# Designing a nanobody against a bacterial DUF1499 protein

A histidine sits on a helix of this bacterial DUF1499 domain-containing protein, offering a ring that can both pack and form hydrogen bonds. Our binder, a nanobody, is modelled against that helix and a neighbouring strand. All structures and binding outcomes here come from computation, and none has been measured.

Target sequence: MVSEAPGKLTPCPDTPNCVSSLAGDKNHFIEPISYEGEKAVAQHELLGVLNSFNRVRIVEIEEDYIHAEFVSFIFRFVDDVEFYFDNAKKLIQVRSASRTGYSDLGVNRRRIEEIRKQFDQKEQPS

Starting nanobody: QVQLQESGGGLVQAGGSLRLSCAASGSILSLNINGWYRQAPGKEREFVAAIVPGGSTYYADSVKGRFTISRDNAKNTVYLQMNSLKPEDTAVYYCAVVDQSSGGAAYWGQGTQVTVSS

This is the structural model for those sequences.
């Protein structure tokens, strides 16, 4: 085991509707989001990224953890997106998973990549 | 360009109350995420409270039930009401805003000192 999973980010189920930066298999794995500087700055900027989406509800904010719900545009399913700040490594561990269904048609992976793209733009102020 | 000015800090006895204010210039706070963070000596800055567009509020576990974040859109000001203060609340308190109209950059105030004596 390369690292222990945080208690908040549970493993993905076997179904192809979940991605996680803590997953050991390539079908569920997605890269964590990197940040520089203070955790509090990265956390606040990530909240701003999440708030820019039309179909998001922030469920919980803790010192090193954020949970949001996204409504899938095509099928209106709810996906849970979770973030854990591993400040020692300057990484945001991520998990994005659909609550229902078998396949998400790649939605969870695309969402994390869009979040990463927007977050990385905030790390380079204009 | 958003500029933030915190006020209302000071010295207070344990069990007391303070109300912090964060006045913003240049934009309307109601369209942005507004947050309060704090930094105690020797520690990193930590989350305290947030209010999102639409008015939902969020709190760190350590302050739930004691602190209340609110926003007055007419005055373009965000508040943090701090009740039942403890020595552990001693910190510099920072106001933060993500301003979506300027590309989503985060803005931070200069901080206001809160000192809670036992």
């Amino acid at each position: 085991m390369v690292s222990e999973a945080p208690g908040k980010l549970t493993p993905c189920p076997d179904t192809p509707n979940c991605v996680s930066s803590l997953a050991g298999d390539k079908n569920h794995f997605i890269e964590p989001i990197s940040y520089e500087g203070e955790k509090a700055v990265a956390q606040h900027e990530l909240l701003g990224v999440l708030n820019s989406f039309n179909r998001v509800r922030i469920v919980e904010i803790e010192e090193d953890y954020i949970h949001a719900e996204f409504v899938s545009f095509i099928f209106r399913f709810v996906d849970d997106v979770e973030f854990y700040f591993d400040n020692a490594k300057k990484l945001i561990q991520v998990r994005s998973a659909s609550r229902t269904g078998y396949s998400d048609l790649g939605v969870n992976r695309r969402r994390i990549e869009e979040i990463r793209k927007q977050f990385d733009q905030k790390e380079q102020p204009s | 360009q958003v500029q933030l000015q915190e006020s209302g800090g000071g010295l207070v006895q344990a069990g007391g109350s303070l109300r912090l204010s964060c006045a913003a210039s240049g934009s309307i706070l109601s369209l942005n995420i507004n947050g309060w963070y704090r930094q105690a000596p020797g520690k990193e800055r930590e989350f305290v409270a947030a209010i999102v567009p639409g008015g939902s509020t969020y709190y760190a576990d350590s302050v739930k039930g004691r602190f209340t974040i609110s926003r007055d859109n007419a005055k373009n000001t965000v508040y943090l009401q701090m009740n039942s203060l403890k020595p552990e609340d001693t910190a510099v308190y920072y106001c933060a805003v993500v301003d979506q109209s300027s590309g989503g950059a985060a803005y931070w105030g200069q901080g206001t000192q809160v000192t809670v004596s036992s």

Numbering runs sequentially along each chain, not by an antibody scheme. The histidine is the target's H44, and the binder's Y37, A96, V98 and W108 begin packed against it. Each step changes the parent, meaning the best design so far, and substitutions always refer to the binder.

## Between the target's helix and strand

A50D, compared with the parent, is predicted to reduce affinity sharply. This CDR2 alanine only grazes the target's I61, and with aspartate the model finds no reliable pose. A carboxylate probably pays too much to shed its water beside that hydrophobic side chain.

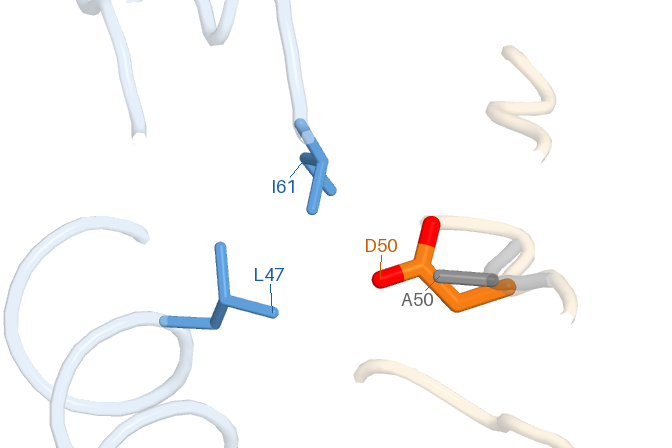
A50D overlaid on the parent's pose near target L47 and I61, with the old side chain gray, the new one orange and target residues blue. Each close-up shows one of several predicted models, with close polar atoms joined by dashes; the text goes by what most predictions agree on, which may be fewer bonds.

Consider I33P/V98L/G104T, which tends to make predicted binding far worse. In the parent, I33 of CDR1 rests on the target's L47 and N51. In CDR3, V98 lies against target H44 and G48, and the G104 backbone hydrogen-bonds to target K122. The variant has no convincing pose, and the blame cannot be divided among its substitutions.

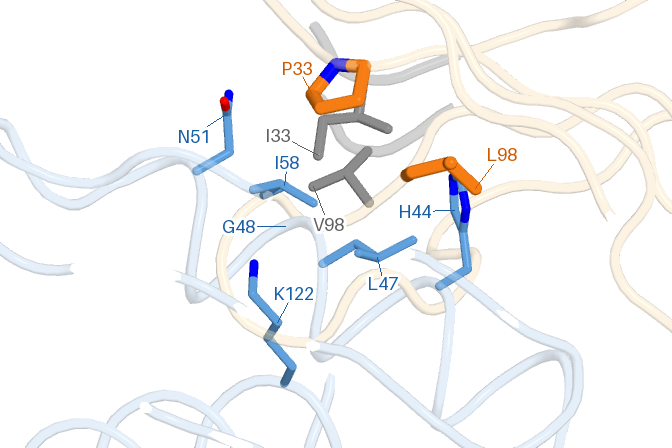
V98L and I33P overlaid on the parent's pose, with target H44, L47, G48 and N51.

Should the binder carry I33T alone, its predicted affinity falls steeply. Threonine keeps isoleucine's branching but is shorter and more polar, and the complex becomes uncertain. The target's L47 and N51 appear to need a larger nonpolar surface over them.

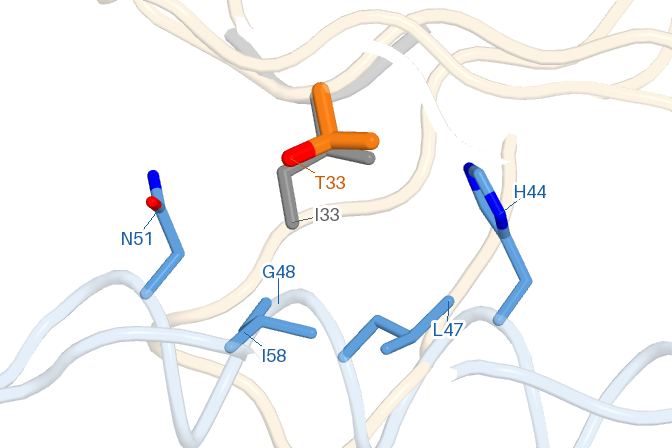
I33T overlaid on the parent's pose, near target L47, N51 and I58.

## CDR3 and CDR1 along the helix

So here's the deal with the G104Q variant: it is predicted to bind much worse. Glycine reaches the target's K122 through its backbone, whereas glutamine yields no dependable pose. The loop may need glycine's flexibility, or there may be no room for a side chain.

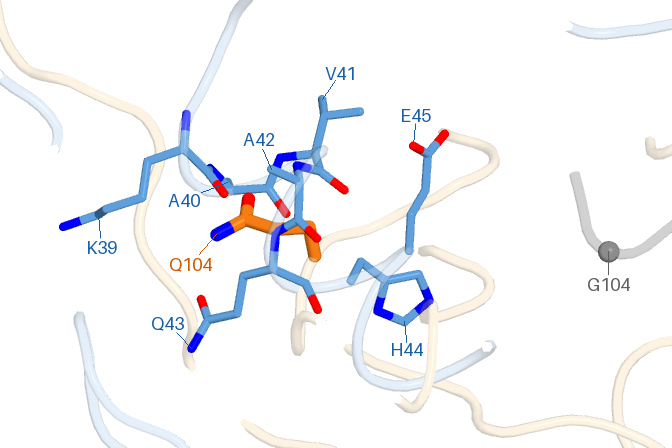
G104Q overlaid on the parent's pose, beside the target stretch from K39 to E45.

The sequence containing A96F binds more loosely in the model. Phenylalanine still packs on the target's H44, and binder I33 and A106 pick up contacts with target I58 and H44, respectively. But binder Y37 loses both its packing and its hydrogen bond with H44, and binder R45 leaves target A40. The big ring seems to crowd out a useful neighbour.

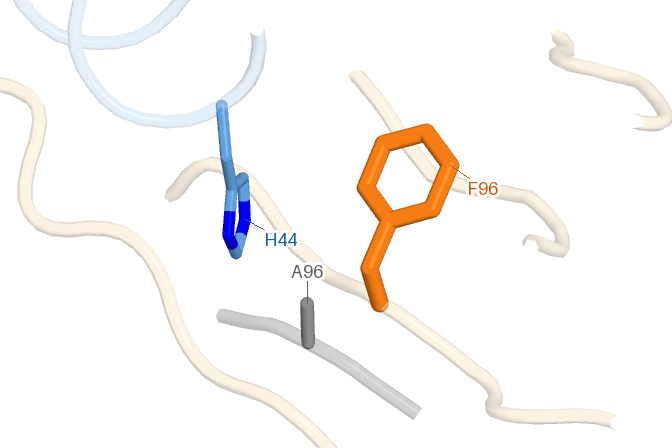
A96F against target H44.

I33N/G35D/Q100K probably impairs binding severely, going by the prediction. It replaces the isoleucine covering target L47 and N51, a CDR1 glycine with no steady contact, and a CDR3 glutamine that skims N51. No trustworthy pose results. Losing I33 could be enough, given I33T, but this step cannot separate the causes.

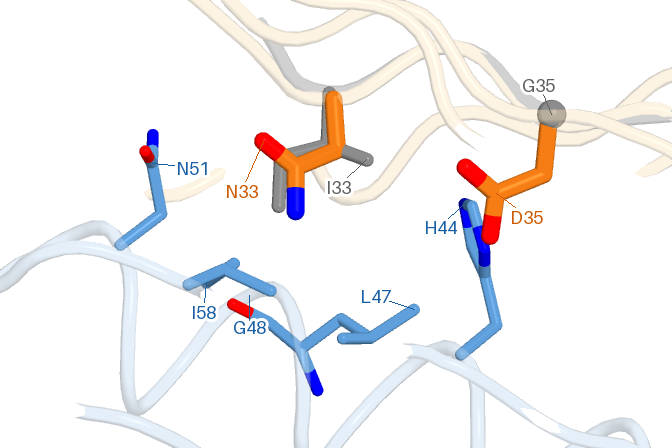
I33N and G35D overlaid on the parent's pose, near target H44, L47 and N51.

I28T, compared with the parent, is predicted to enhance affinity. Neither residue at this CDR1 position makes steady contact with the target. Elsewhere, binder Y37 switches its hydrogen bond from target H44 to Q43, binder A106 settles on H44, and binder R45 loses its packing on target A40. These shifts do not clearly explain the gain. The variant becomes the parent.

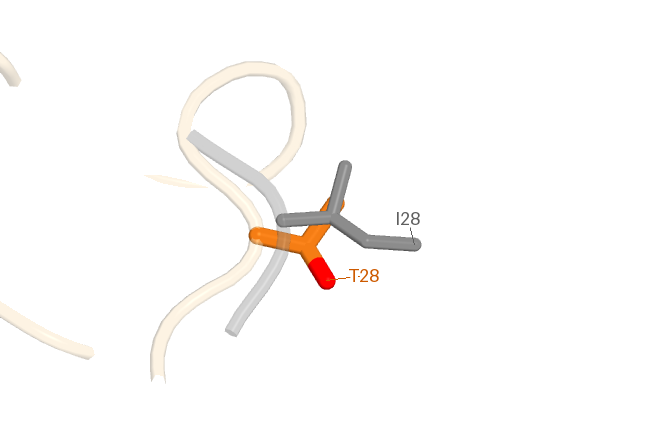
I28T, with the old binder overlaid on the new pose and no target residue close enough to draw.

## The strand edge and the helix face

Consider L31F/N32S/Y58I, which tends to worsen modelled binding. The CDR1 positions give up their faint touch on the target's N51. In CDR2, Y58 hydrogen-bonds to the backbone of target I58 and V59 and lies across V59, E60 and I61. Isoleucine packs only on target I58 and I61, and the binder's E44 also loses a salt bridge to target K90. Poorer coverage of the strand is a plausible cause, though no substitution is isolated.

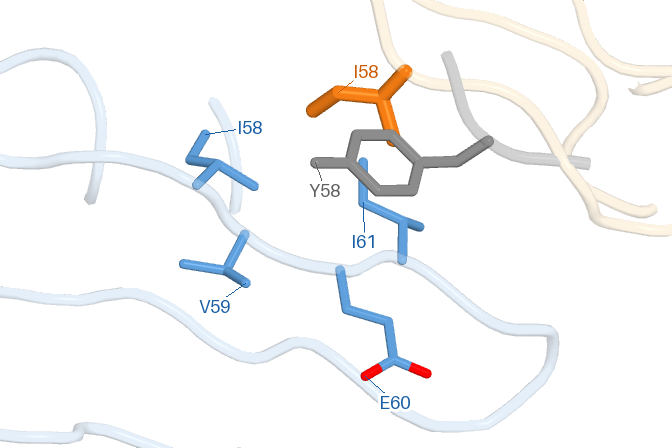
Y58I beside target I58, V59, E60 and I61.

Should the binder carry V98D, its computed affinity drops a long way. Valine sits against the target's H44, L47 and G48, while aspartate leaves the model without a credible pose. Burying a negative charge on this helix, close to target E45, is probably costly.

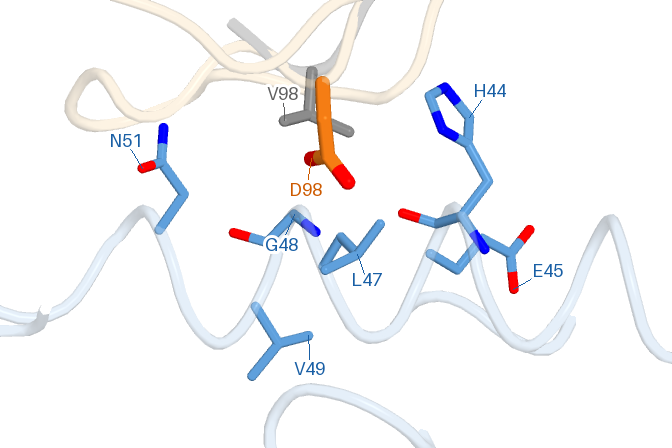
V98D overlaid on the parent's pose, near target H44, E45, L47 and G48.

So here's the deal with the V98S variant: it is predicted to bind better. Serine trades valine's packing for hydrogen bonds to both the side chain and backbone of target H44. The binder's I33 backbone and Y37 also bond to H44, and its F47 backbone to target E63, although some other hydrogen bonds lapse. Taken with V98D, this suggests that the position welcomes polarity when it is small and uncharged. S98 joins T28 in the parent.

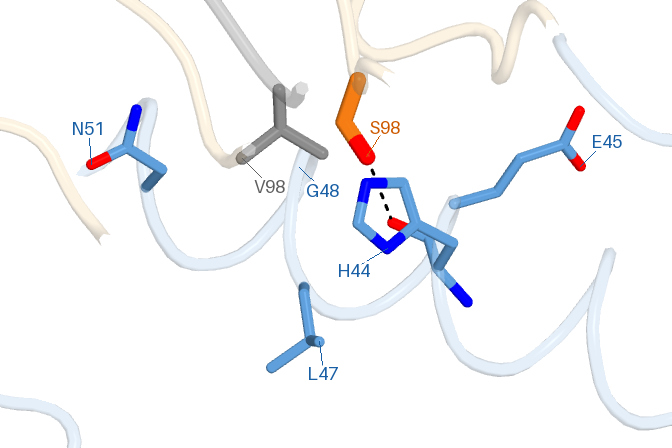
V98S with target H44, E45, L47, G48 and N51.

## The loops around the helix

The sequence containing V52T/P53G/G103P binds more tightly in the model. In CDR2, T52 now brushes the target's N51, while G53 gives up proline's packing there. In CDR3, G103 had a backbone hydrogen bond to target K122. P103 instead makes a backbone-to-backbone bond with target V49 and packs on V49 and S52.

The binder's A96 backbone also bonds to target H44, while its framework loses bonds to target E38, K39 and K90. Proline may steady the loop against the helix, but the credit belongs to the set, and all three substitutions carry forward.

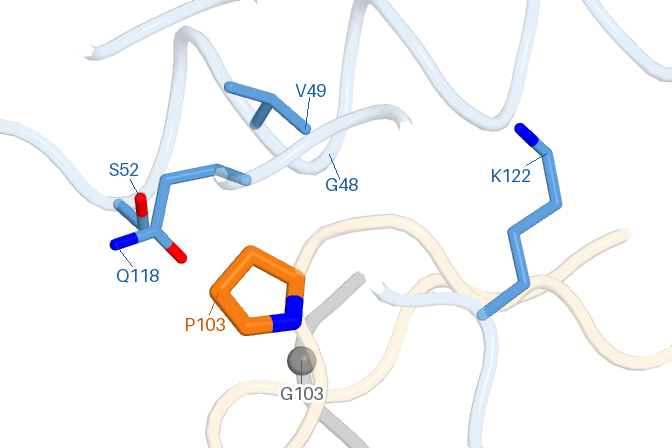
G103P near target G48, V49, S52, Q118 and K122.

V97A probably makes no difference to predicted binding. Both side chains have only marginal contact with the target's H44. Binder N32 gains hydrogen bonds to target G48 and N51, while binder I33 and P103 lose some packing, so the changes may cancel. The parent keeps V97.

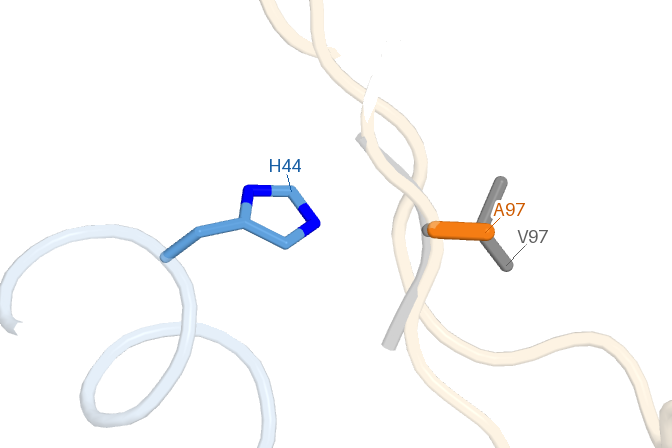
V97A beside target H44.

G104D, compared with the parent, is predicted to reduce affinity drastically. The glycine now lightly touches the target's E45, V49, Q118, F119 and K122, and with aspartate no pose can be trusted. Repulsion from E45 is possible, but neutral glutamine also fared badly here, so limited space or backbone strain is the likelier shared cause.

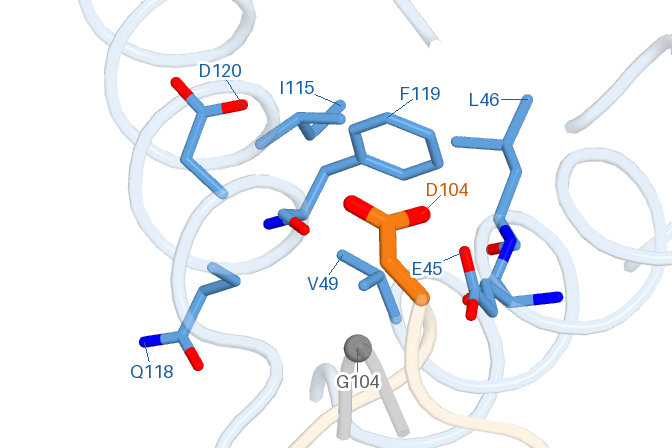
G104D overlaid on the parent's pose, near target E45, V49, Q118 and F119.

## Beside the histidine and across the strand

Consider G35A, which tends to leave predicted binding alone. Alanine, like glycine, just reaches the target's H44. Binder Y37 moves its hydrogen bond from H44 to target Q43, and binder A96 loses its bond to H44. A methyl group seems to fit without adding anything, and G35 stays.

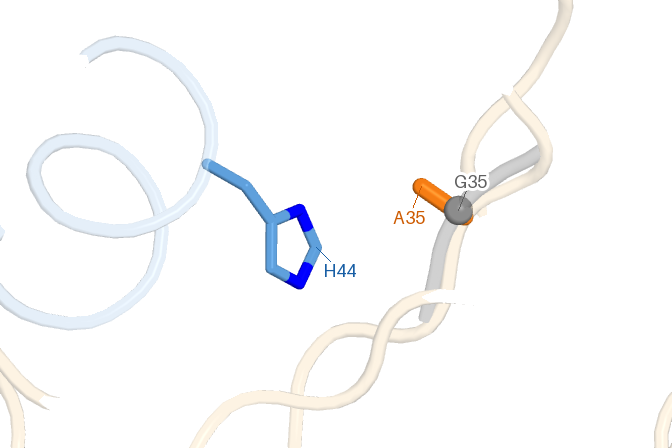
G35A beside target H44.

Should the binder carry Y58F, its expected affinity holds steady. Removing the hydroxyl costs the hydrogen bond to the backbone of target I58, but the ring now packs along the strand from I58 to I61. Aromatic coverage seems to matter more than that bond. The parent retains tyrosine.

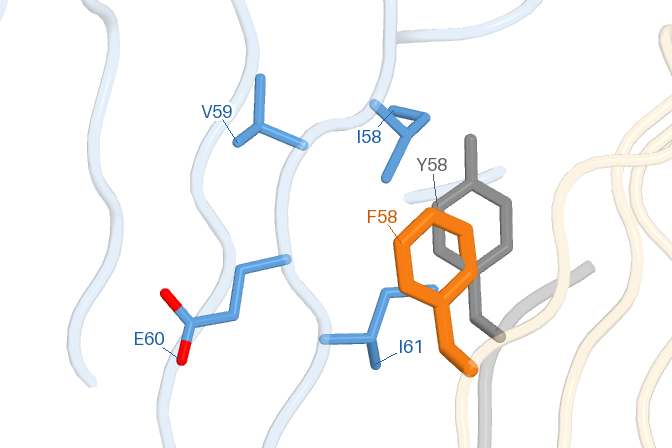
Y58F against target I58, V59, E60 and I61.

So here's the deal with the G35R/A50Q/D99Y variant: it is predicted to bind far worse. G35 and A50 lie just within reach of target H44 and I61, respectively, and D99 has no steady contact. With all three enlarged, the model cannot place the binder confidently. Crowding at 35 or 50 is plausible, though neither substitution is tested alone.

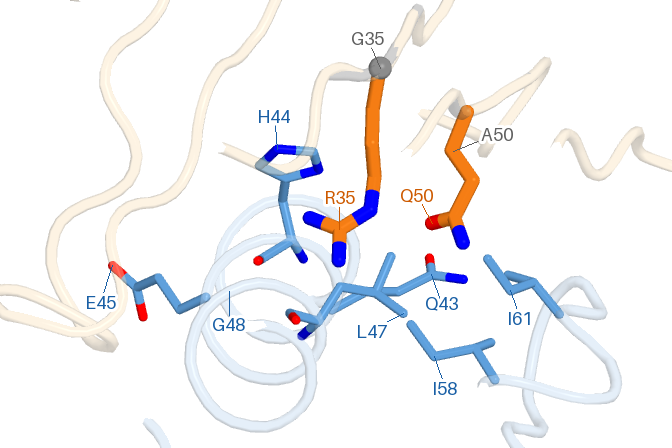
G35R and A50Q overlaid on the parent's pose, near target Q43, H44, L47 and I61.

## What this target wants

The best design carries I28T/V52T/P53G/V98S/G103P. It is predicted to bind far better than the starting nanobody, and its interface is modelled with confidence.

Final nanobody: QVQLQESGGGLVQAGGSLRLSCAASGSTLSLNINGWYRQAPGKEREFVAAITGGGSTYYADSVKGRFTISRDNAKNTVYLQMNSLKPEDTAVYYCAVSDQSSPGAAYWGQGTQVTVSS

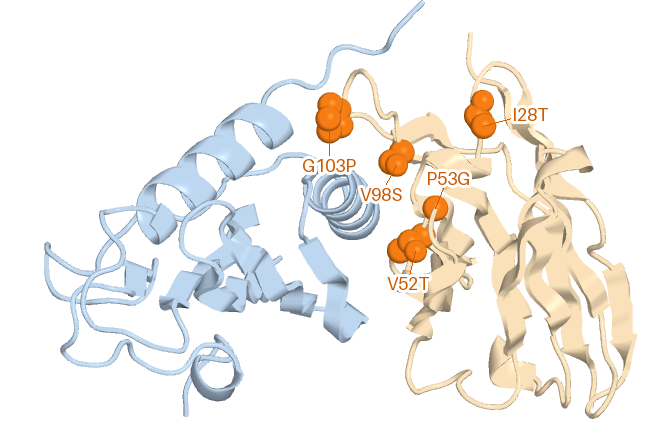
The whole final complex, with the target pale blue, the binder pale orange and side chains that differ from the start as orange spheres.

The predictions favor a close fit around the target's H44, supplied by the binder's aromatic Y37 and W108, a small A96 and the I33 backbone. Position 98 does best with small, neutral serine, although its hydrogen bonds are not consistently seen in the final model. Along the helix, the favored design lays hydrophobic I33 over target L47 and N51, and P103, introduced alongside T52 and G53, over target V49 and S52. Threonine at 28 helps for reasons the contacts leave open.

On the target's strand, the predictions favor an aromatic ring at binder position 58, either tyrosine or phenylalanine. The unchanged framework adds packing between binder F47 and target I61, and a salt bridge between binder R45 and target E38.

They argue against aspartate at 50 or 98, a smaller polar residue at 33, a bulky ring at 96 and replacing the glycine at 104. At position 35, glycine and alanine are the only residues shown to be tolerated.